The binder covers a largely helical face of a cyclic nucleotide-binding domain-containing protein from Zoogloea, a hydrophobic strip with charged side chains along its edges.

Target sequence: MIFFELFSNAPEIIKIPAGQPLFREGEHGSTMHVLIRGAAEITIGSHLMEALLPGHIVGEMSVVSPGPRSATVTATEDCEFVAINEHRFNELVRQAPDFALKVMRTLTERLRRTDASVRPGAQVSTVAHS

The starting design is an 82-residue minibinder that presents three helices to this face.

Starting sequence: SSEDLDAMFASLKDALKSGKVDPATLKAMFPLYEKIYEALKAAAEDGDGDDEEGKELVEYFRKALELVARKLRRLRRRRRRS

A model of the two together, with the target as the first chain:
Amino acid sequence: MIFFELFSNAPEIIKIPAGQPLFREGEHGSTMHVLIRGAAEITIGSHLMEALLPGHIVGEMSVVSPGPRSATVTATEDCEFVAINEHRFNELVRQAPDFALKVMRTLTERLRRTDASVRPGAQVSTVAHS
Amino acid sequence: SSEDLDAMFASLKDALKSGKVDPATLKAMFPLYEKIYEALKAAAEDGDGDDEEGKELVEYFRKALELVARKLRRLRRRRRRS
């Protein structure tokens, strides 16, 4: 709850209709994003790597090291994201301990998944579900 | 809470011990860990010093950064010997 309140009046809300990408693998990126509403997927090529739910972050590597996106993020429902550039990232880390913890948790989880390669084999998640 | 931070740190240690960590991915994560630590440290230095949760976060990220750095050095040392 408190984590979402950090973004409740953010001016950088990005709306992505179901089926549309937030960004594609290979595009230049310099921001990270937080999923506020909806659901999305991270894919590399045709392989599903992760299902995204509200509160999850994407693009965290690009916010400090701008460059080609390593994956595609596609909305599976109508989505709202908050874009976070490097300056805002620094402000959020200083102001909001929960943001720093969320980033750290995400990094650790994604570190584990790289060992299964970005393609862990036949584990294709169909959708985010309760 | 300090229990949540301990669990997160243990999770990081476990991920690094798996022996299957991709060195390129770990190298890419290091600047982000460093950026977070520096920002938290700067915030603690600017504040009143009454923020115990903030101090715990600084210490957590300091330890996390050190752990990642050690792993990277081990991975680099092994490659130089081969």
């Amino acid at each position: 709850m408190i984590f979402f309140e950090l973004f409740s009046n953010a001016p950088e809300i990005i709306k992505i209709p179901a089926g549309q990408p937030l960004f594609r693998e290979g595009e230049h990126g310099s921001t990270m994003h937080v999923l506020i509403r909806g659901a999305a997927e991270i894919t590399i090529g045709s392989h599903l790597m992760e299902a995204l739910l509200p509160g999850h972050i994407v693009g965290e590597m690009s916010v400090v090291s701008p460059g080609p996106r390593s994956a595609t993020v596609t909305a599976t429902e109508d989505c709202e994201f908050v874009a976070i550039n490097e300056h805002r990232f620094n402000e959020l880390v200083r102001q909001a301990p929960d943001f720093a913890l969320k980033v750290m948790r995400t990094l650790t989880e994604r570190l584990r998944r790289t060992d299964a390669s970005v393609r862990p084999g036949a584990q294709v998640s169909t959708v985010a579900h309760s | 809470s300090s229990e949540d931070l301990d669990a997160m740190f243990a999770s990081l240690k476990d991920a690094l011990k798996s022996g299957k960590v991709d060195p390129a991915t770990l190298k890419a994560m290091f600047p982000l860990y460093e950026k977070i630590y520096e920002a938290l440290k700067a915030a603690a230095e600017d504040g009143d010093g009454d923020d115990e949760e903030g101090k715990e976060l600084v210490e957590y990220f300091r330890k996390a950064l050190e752990l990642v750095a050690r792993k990277l050095r081990r991975l680099r040392r092994r490659r130089r010997r081969s």

All structures and effects described here are predictions from a model, and none has been checked by experiment.

Binder helix 1 lies along the target's Leu101 to Arg112. Helix 2 runs from target Leu111 across Met61, Val64 and Phe89 to Arg94, and helix 3 covers target Pro97 to Met104. Swaps always refer to the binder, and each variant is compared with the parent, the best design up to that point.

The combination M8V, A39W, A42W and L57I is predicted to be strongly deleterious. The tryptophans on helix 2 reach target Arg94, and Trp39 hydrogen-bonds to target Asn90 but leaves Val93. Both β-branched replacements, Val8 and Ile57, lose target Leu101, so gains at the polar edge may not repay the lost hydrophobic packing.

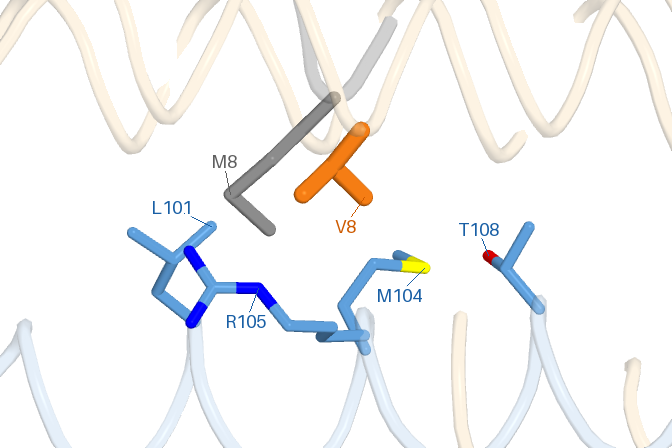
M8V near target Leu101, Met104 and Arg105, with the old side chain gray, the new one orange and target residues blue. The close-ups each come from a single predicted structure, whose polar contacts are dashed; the text goes by what most predictions agree on, which may be fewer bonds.

With L12F, A15P, L32M and L57R, the variant is far inferior by the score. Met32 keeps the leucine's contacts, Phe12 moves from target Met104 to Thr108 and Leu111, and Arg57 trades target Leu101 for a salt bridge with Asp98. Proline may distort helix 1, where binder Ser11 loses its backbone hydrogen bond to target Arg112.

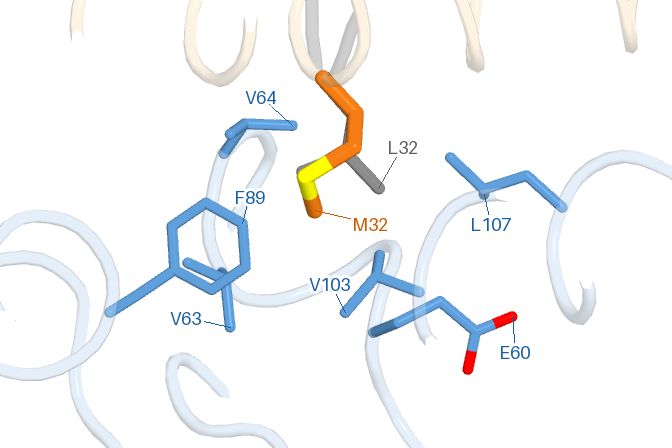
L32M among target Glu60, Val64, Phe89, Val103 and Leu107.

L12Y, A15G, L40M and E53L together are expected to give a weaker binder. Met40 and Leu53 add packing on target Ala100 and Pro97, respectively. However, Tyr12 leaves target Met104 for Leu111, Gly15 no longer rests on target Arg112, and binder Ser11 again loses its backbone bond. Glycine's poor helix propensity could contribute.

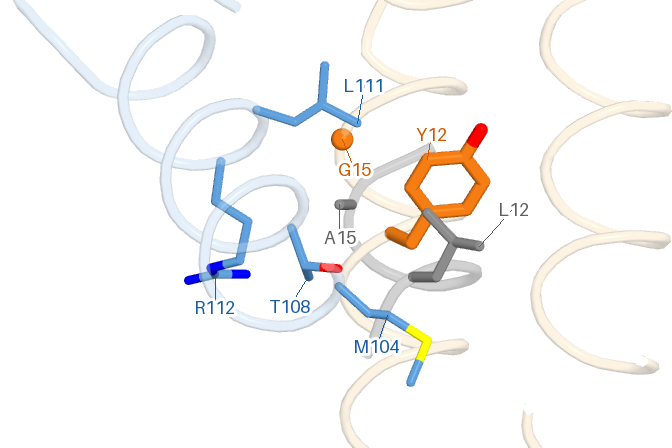
L12Y and A15G beside target Met104, Thr108, Leu111 and Arg112.

The single swap Y60I, on helix 3, is predicted to be deleterious. The tyrosine lies against target Met104, whereas isoleucine finds no lasting partner and the binder docks differently.

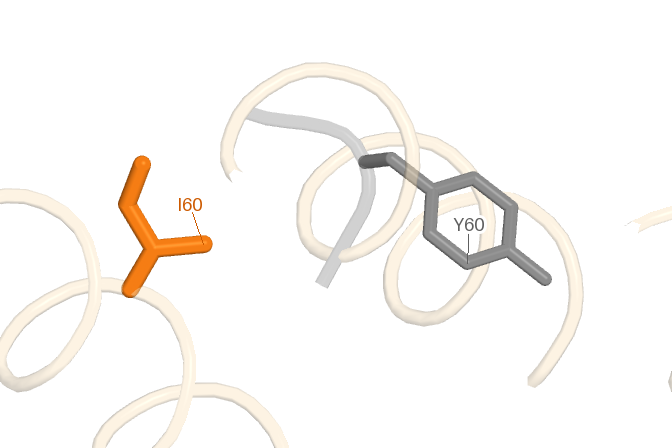
Y60I, with the old binder laid onto the new pose and no target residue close enough to draw.

A variant carrying A28F, P31I, K35N and F61W is expected to bind much more weakly. Phe28 adds target Ser65, Ile31 settles on target Val64, and Trp61 keeps its predecessor's partners. Asn35, short and neutral, loses both the salt bridge to target Glu86 and the packing on Phe89, a plausible cost although it is not isolated.

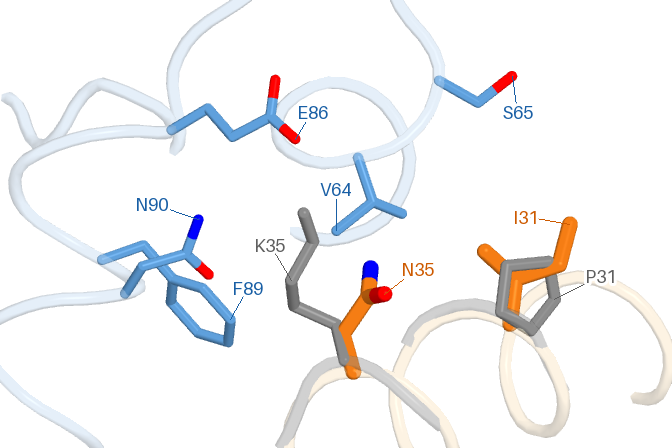
K35N and P31I near target Val64, Ser65, Glu86 and Phe89.

For K20L, D22E, K35R and A64R, the predicted effect is severely deleterious. In the parent, Lys20 touches target Asp115, Lys35 pairs with target Glu86, and the other two positions only graze the target. The variant cannot be placed reliably, so contacts offer no explanation.

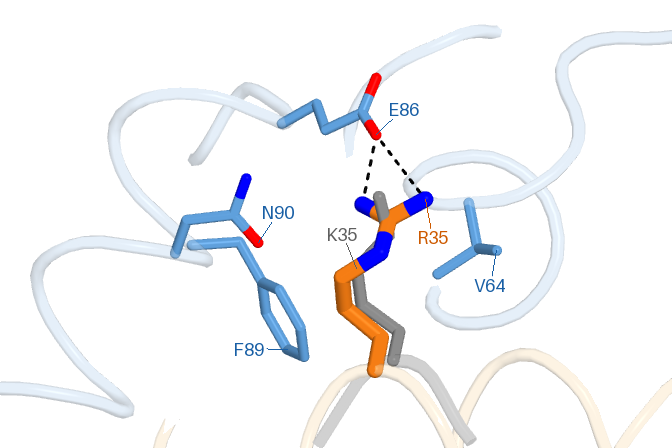
K35R with target Val64, Glu86, Phe89 and Asn90.

F61N alone is predicted to be neutral. The asparagine on helix 3 keeps target Met104 but loses Ala100, while binder Ile36 picks up Met104 and binder Leu12 leaves it. An aromatic ring appears dispensable here, and the parent is retained.

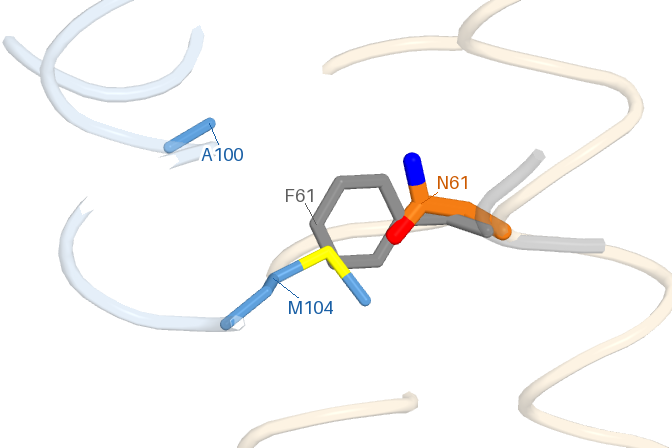
F61N beside target Ala100 and Met104.

Combining D22K, L32M, L40R and F61R yields a design far inferior by the score. No dependable binding arrangement emerges. The arginines replace side chains that cover target Val93, Ala100 and Met104, so burying charge on hydrophobic surface is a possible cause.

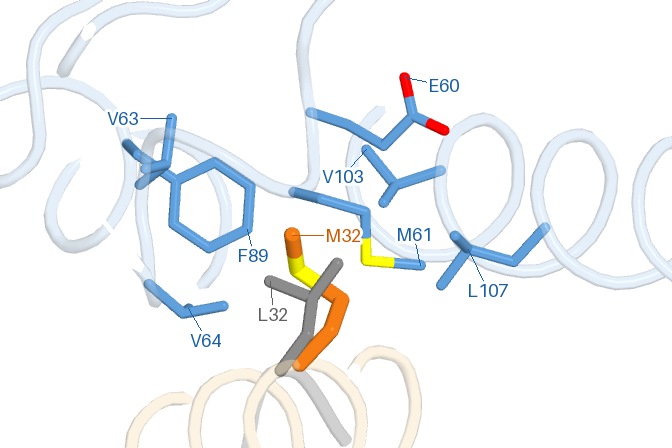
L32M near target Glu60, Met61, Val64, Phe89 and Leu107.

Y60L is predicted to make essentially no difference, and is not kept. Like isoleucine, leucine loses target Met104 and changes the pose, so that loss cannot explain why only isoleucine is penalized. Leucine's better fit to a helix might.

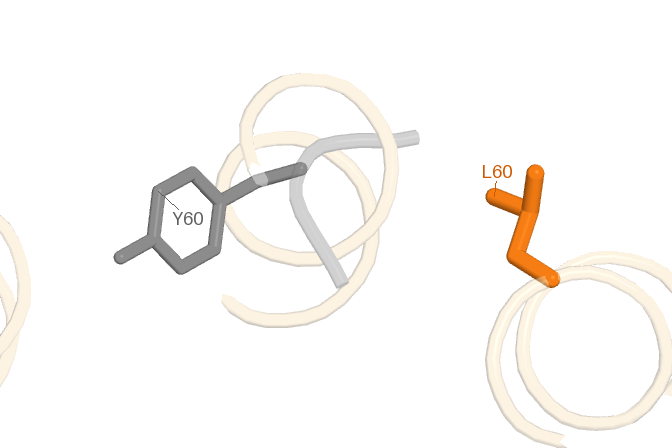
Y60L, with the old binder laid onto the new pose and no target residue within drawing range.

The swap L32V is predicted to be beneficial, and this variant becomes the parent. In the middle of helix 2, leucine touches target Glu60, Val64, Phe89, Val103 and Leu107. Valine keeps Val64 and Leu107, gives up the others and gains target Met61. A smaller hydrophobic side chain may let the helix seat more comfortably while staying clear of the acidic Glu60.

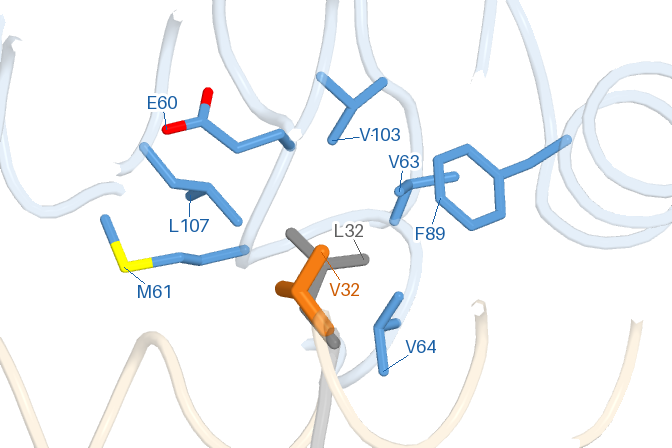
L32V among target Glu60, Met61, Val64, Phe89, Val103 and Leu107.

Taken together, M8Q, A15I, M29S and A64S are neutral in the prediction, leaving the parent in place. Gln8 retains only target Arg105, Ser29 nearly withdraws from the patch around target Leu107, and Ser64 still just brushes target Met104. Broader packing by Ile15 on target Thr108, Leu111 and Arg112, plus a salt bridge from binder Asp4 to target Arg105, may compensate.

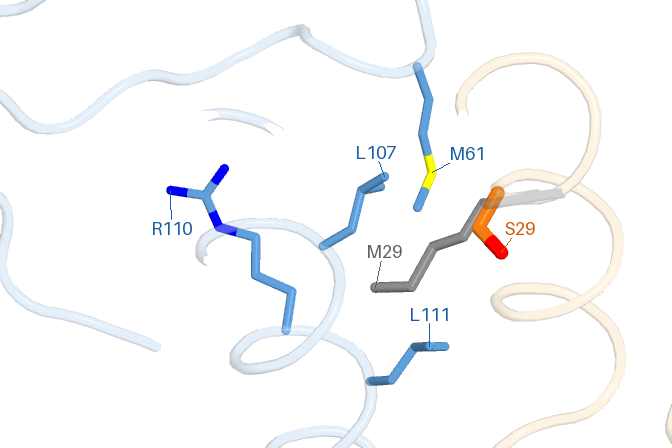
M29S facing target Met61, Leu107, Arg110 and Leu111.

S18T, T25R, I36L and G54Y produce a variant that is superior by the score and is carried forward as the parent. Arg25 turns a marginal contact into hydrogen bonds with the backbone of target Arg110 and Arg113, where carbonyls near a helix end suit a positive donor. Leu36 keeps target Phe89, Val93 and Val103 and adds Ala100. Tyr54, replacing a glycine without steady contacts, packs on target Pro97 and bonds to the Arg94 backbone. Thr18 stays off the interface, and no swap can be credited individually.

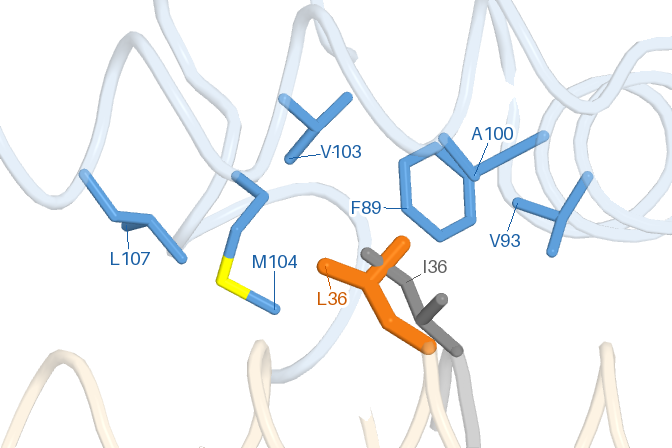
I36L among target Phe89, Val93, Ala100 and Val103.

R25Y is expected to weaken binding. Tyrosine packs widely, on target Met61, Arg110, Leu111, Thr114 and His129, and bonds to the Leu107 backbone, but arginine's backbone bonds disappear. Charged hydrogen bonding seems to be worth more here than extra covered surface.

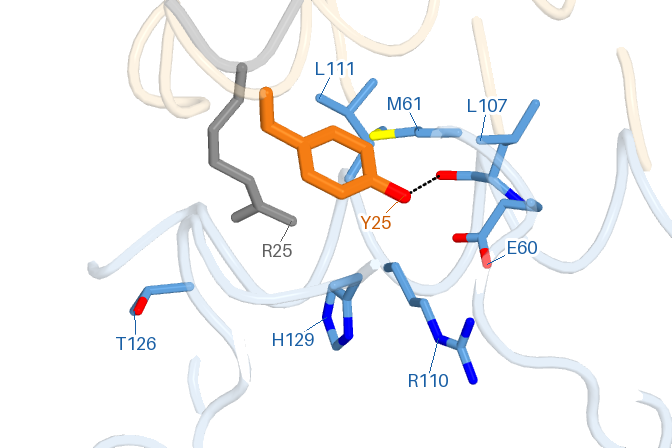
R25Y near target Met61, Leu107, Arg110, Leu111 and His129.

The set V32I, L36I, L40F and D46E is inferior by the score. Ile32 loses target Met61, and Ile36 gives up target Phe89 and Val103 while gaining Met104. Phe40 reaches target Pro97 and Ala100, but the longer Glu46 loses the salt bridge to target Arg94. Side-chain shape probably matters even among such similar residues.

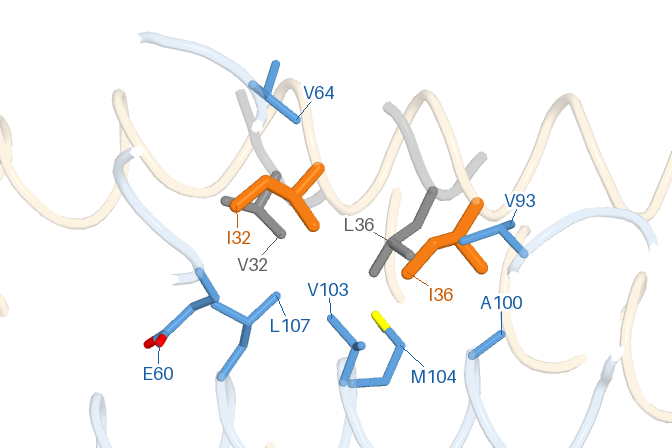
L36I and V32I with target Val64, Val93, Ala100, Val103 and Leu107.

On its own, A15I is predicted to be deleterious. Isoleucine adds target Leu111 to the alanine's Arg112 contact, but binder Leu16 loses Leu111 and binder Ser11 loses its backbone bond to Arg112. The bulk may displace helix 1; the earlier neutral variant containing this swap suggests its cost can be offset or depends on context.

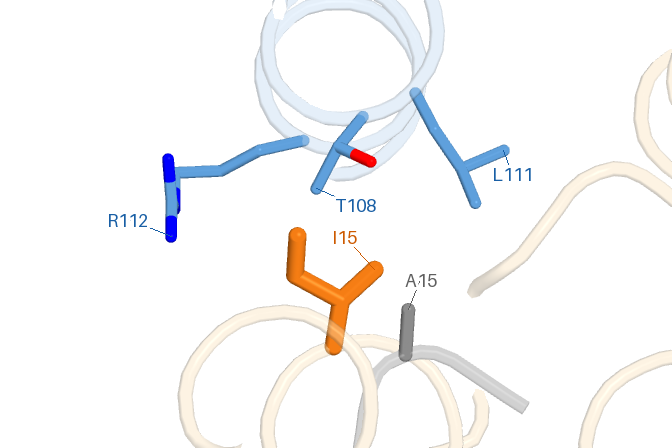
A15I beside target Thr108, Leu111 and Arg112.

A much weaker binder is expected from D14I, Y33S, Y54H and L57Y. The pose changes, and Ile14 cannot keep the salt bridge to target Arg112. Ser33 abandons target Met104 and Leu107, Tyr57 leaves target Pro97 and Leu101, and His54 merely packs on target Arg94. With losses on every helix, the cause cannot be narrowed down.

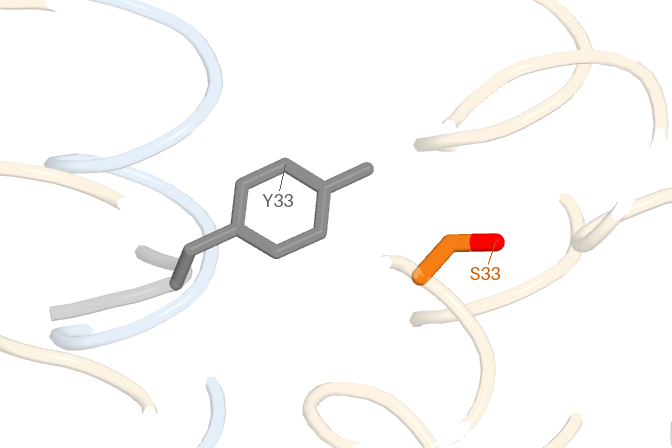
Y33S, with the old binder laid onto the new pose and no target residue near enough to show.

M29S, Y33F, L40F and F61R are jointly predicted to be highly deleterious. The binder shifts, with Phe33 extending to target Leu111 and Phe40 covering target Ala100, Leu101 and Met104, which Arg61 vacates. Ser29 only skims the surface. Serine at 29 and asparagine at 61 were tolerated earlier, so the new charge or the repacking may matter more than the lost contacts.

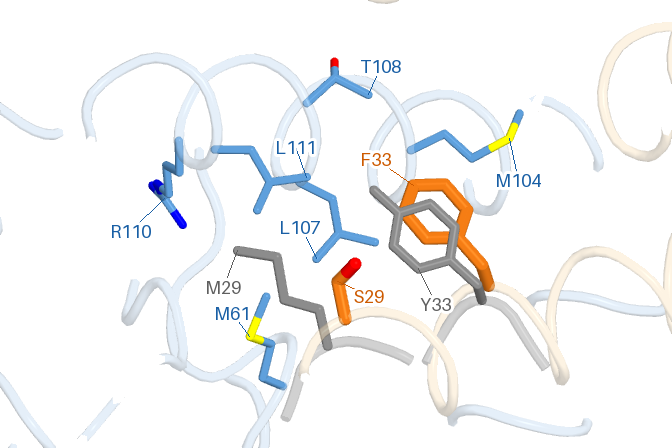
Y33F and M29S near target Met61, Met104, Leu107 and Leu111.

The best design overall carries S18T, T25R, L32V, I36L and G54Y. It is far superior to the start by the score, and its interface is predicted with confidence.

Final sequence: SSEDLDAMFASLKDALKTGKVDPARLKAMFPVYEKLYEALKAAAEDGDGDDEEYKELVEYFRKALELVARKLRRLRRRRRRS

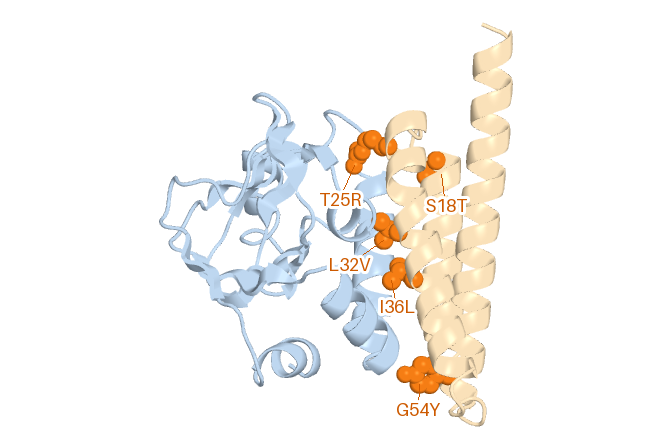
The final complex, with the target pale blue, the binder pale orange and side chains that differ from the start as orange spheres.

The predictions favor a closely fitted hydrophobic center on the binder: compact Val32 against target Met61, Val64 and Leu107, Leu36 over target Phe89 to Val103, Tyr33 on target Met104, and Leu57 on target Pro97 and Leu101. Around it, they favor Arg25 and Tyr54 as hydrogen-bond donors to the target backbone, with binder Asp14, Lys35 and Asp46 paired to target Arg112, Glu86 and Arg94, respectively. Only the preferences for Val32 and Arg25 among these rest on single swaps.

Position 15 is best left as alanine, while 60 tolerates leucine and 61 asparagine. The predictions argue against isoleucine at 60 and, less directly, against helix breakers in helix 1, arginine over the hydrophobic strip, and bulk that adds contacts while displacing existing ones.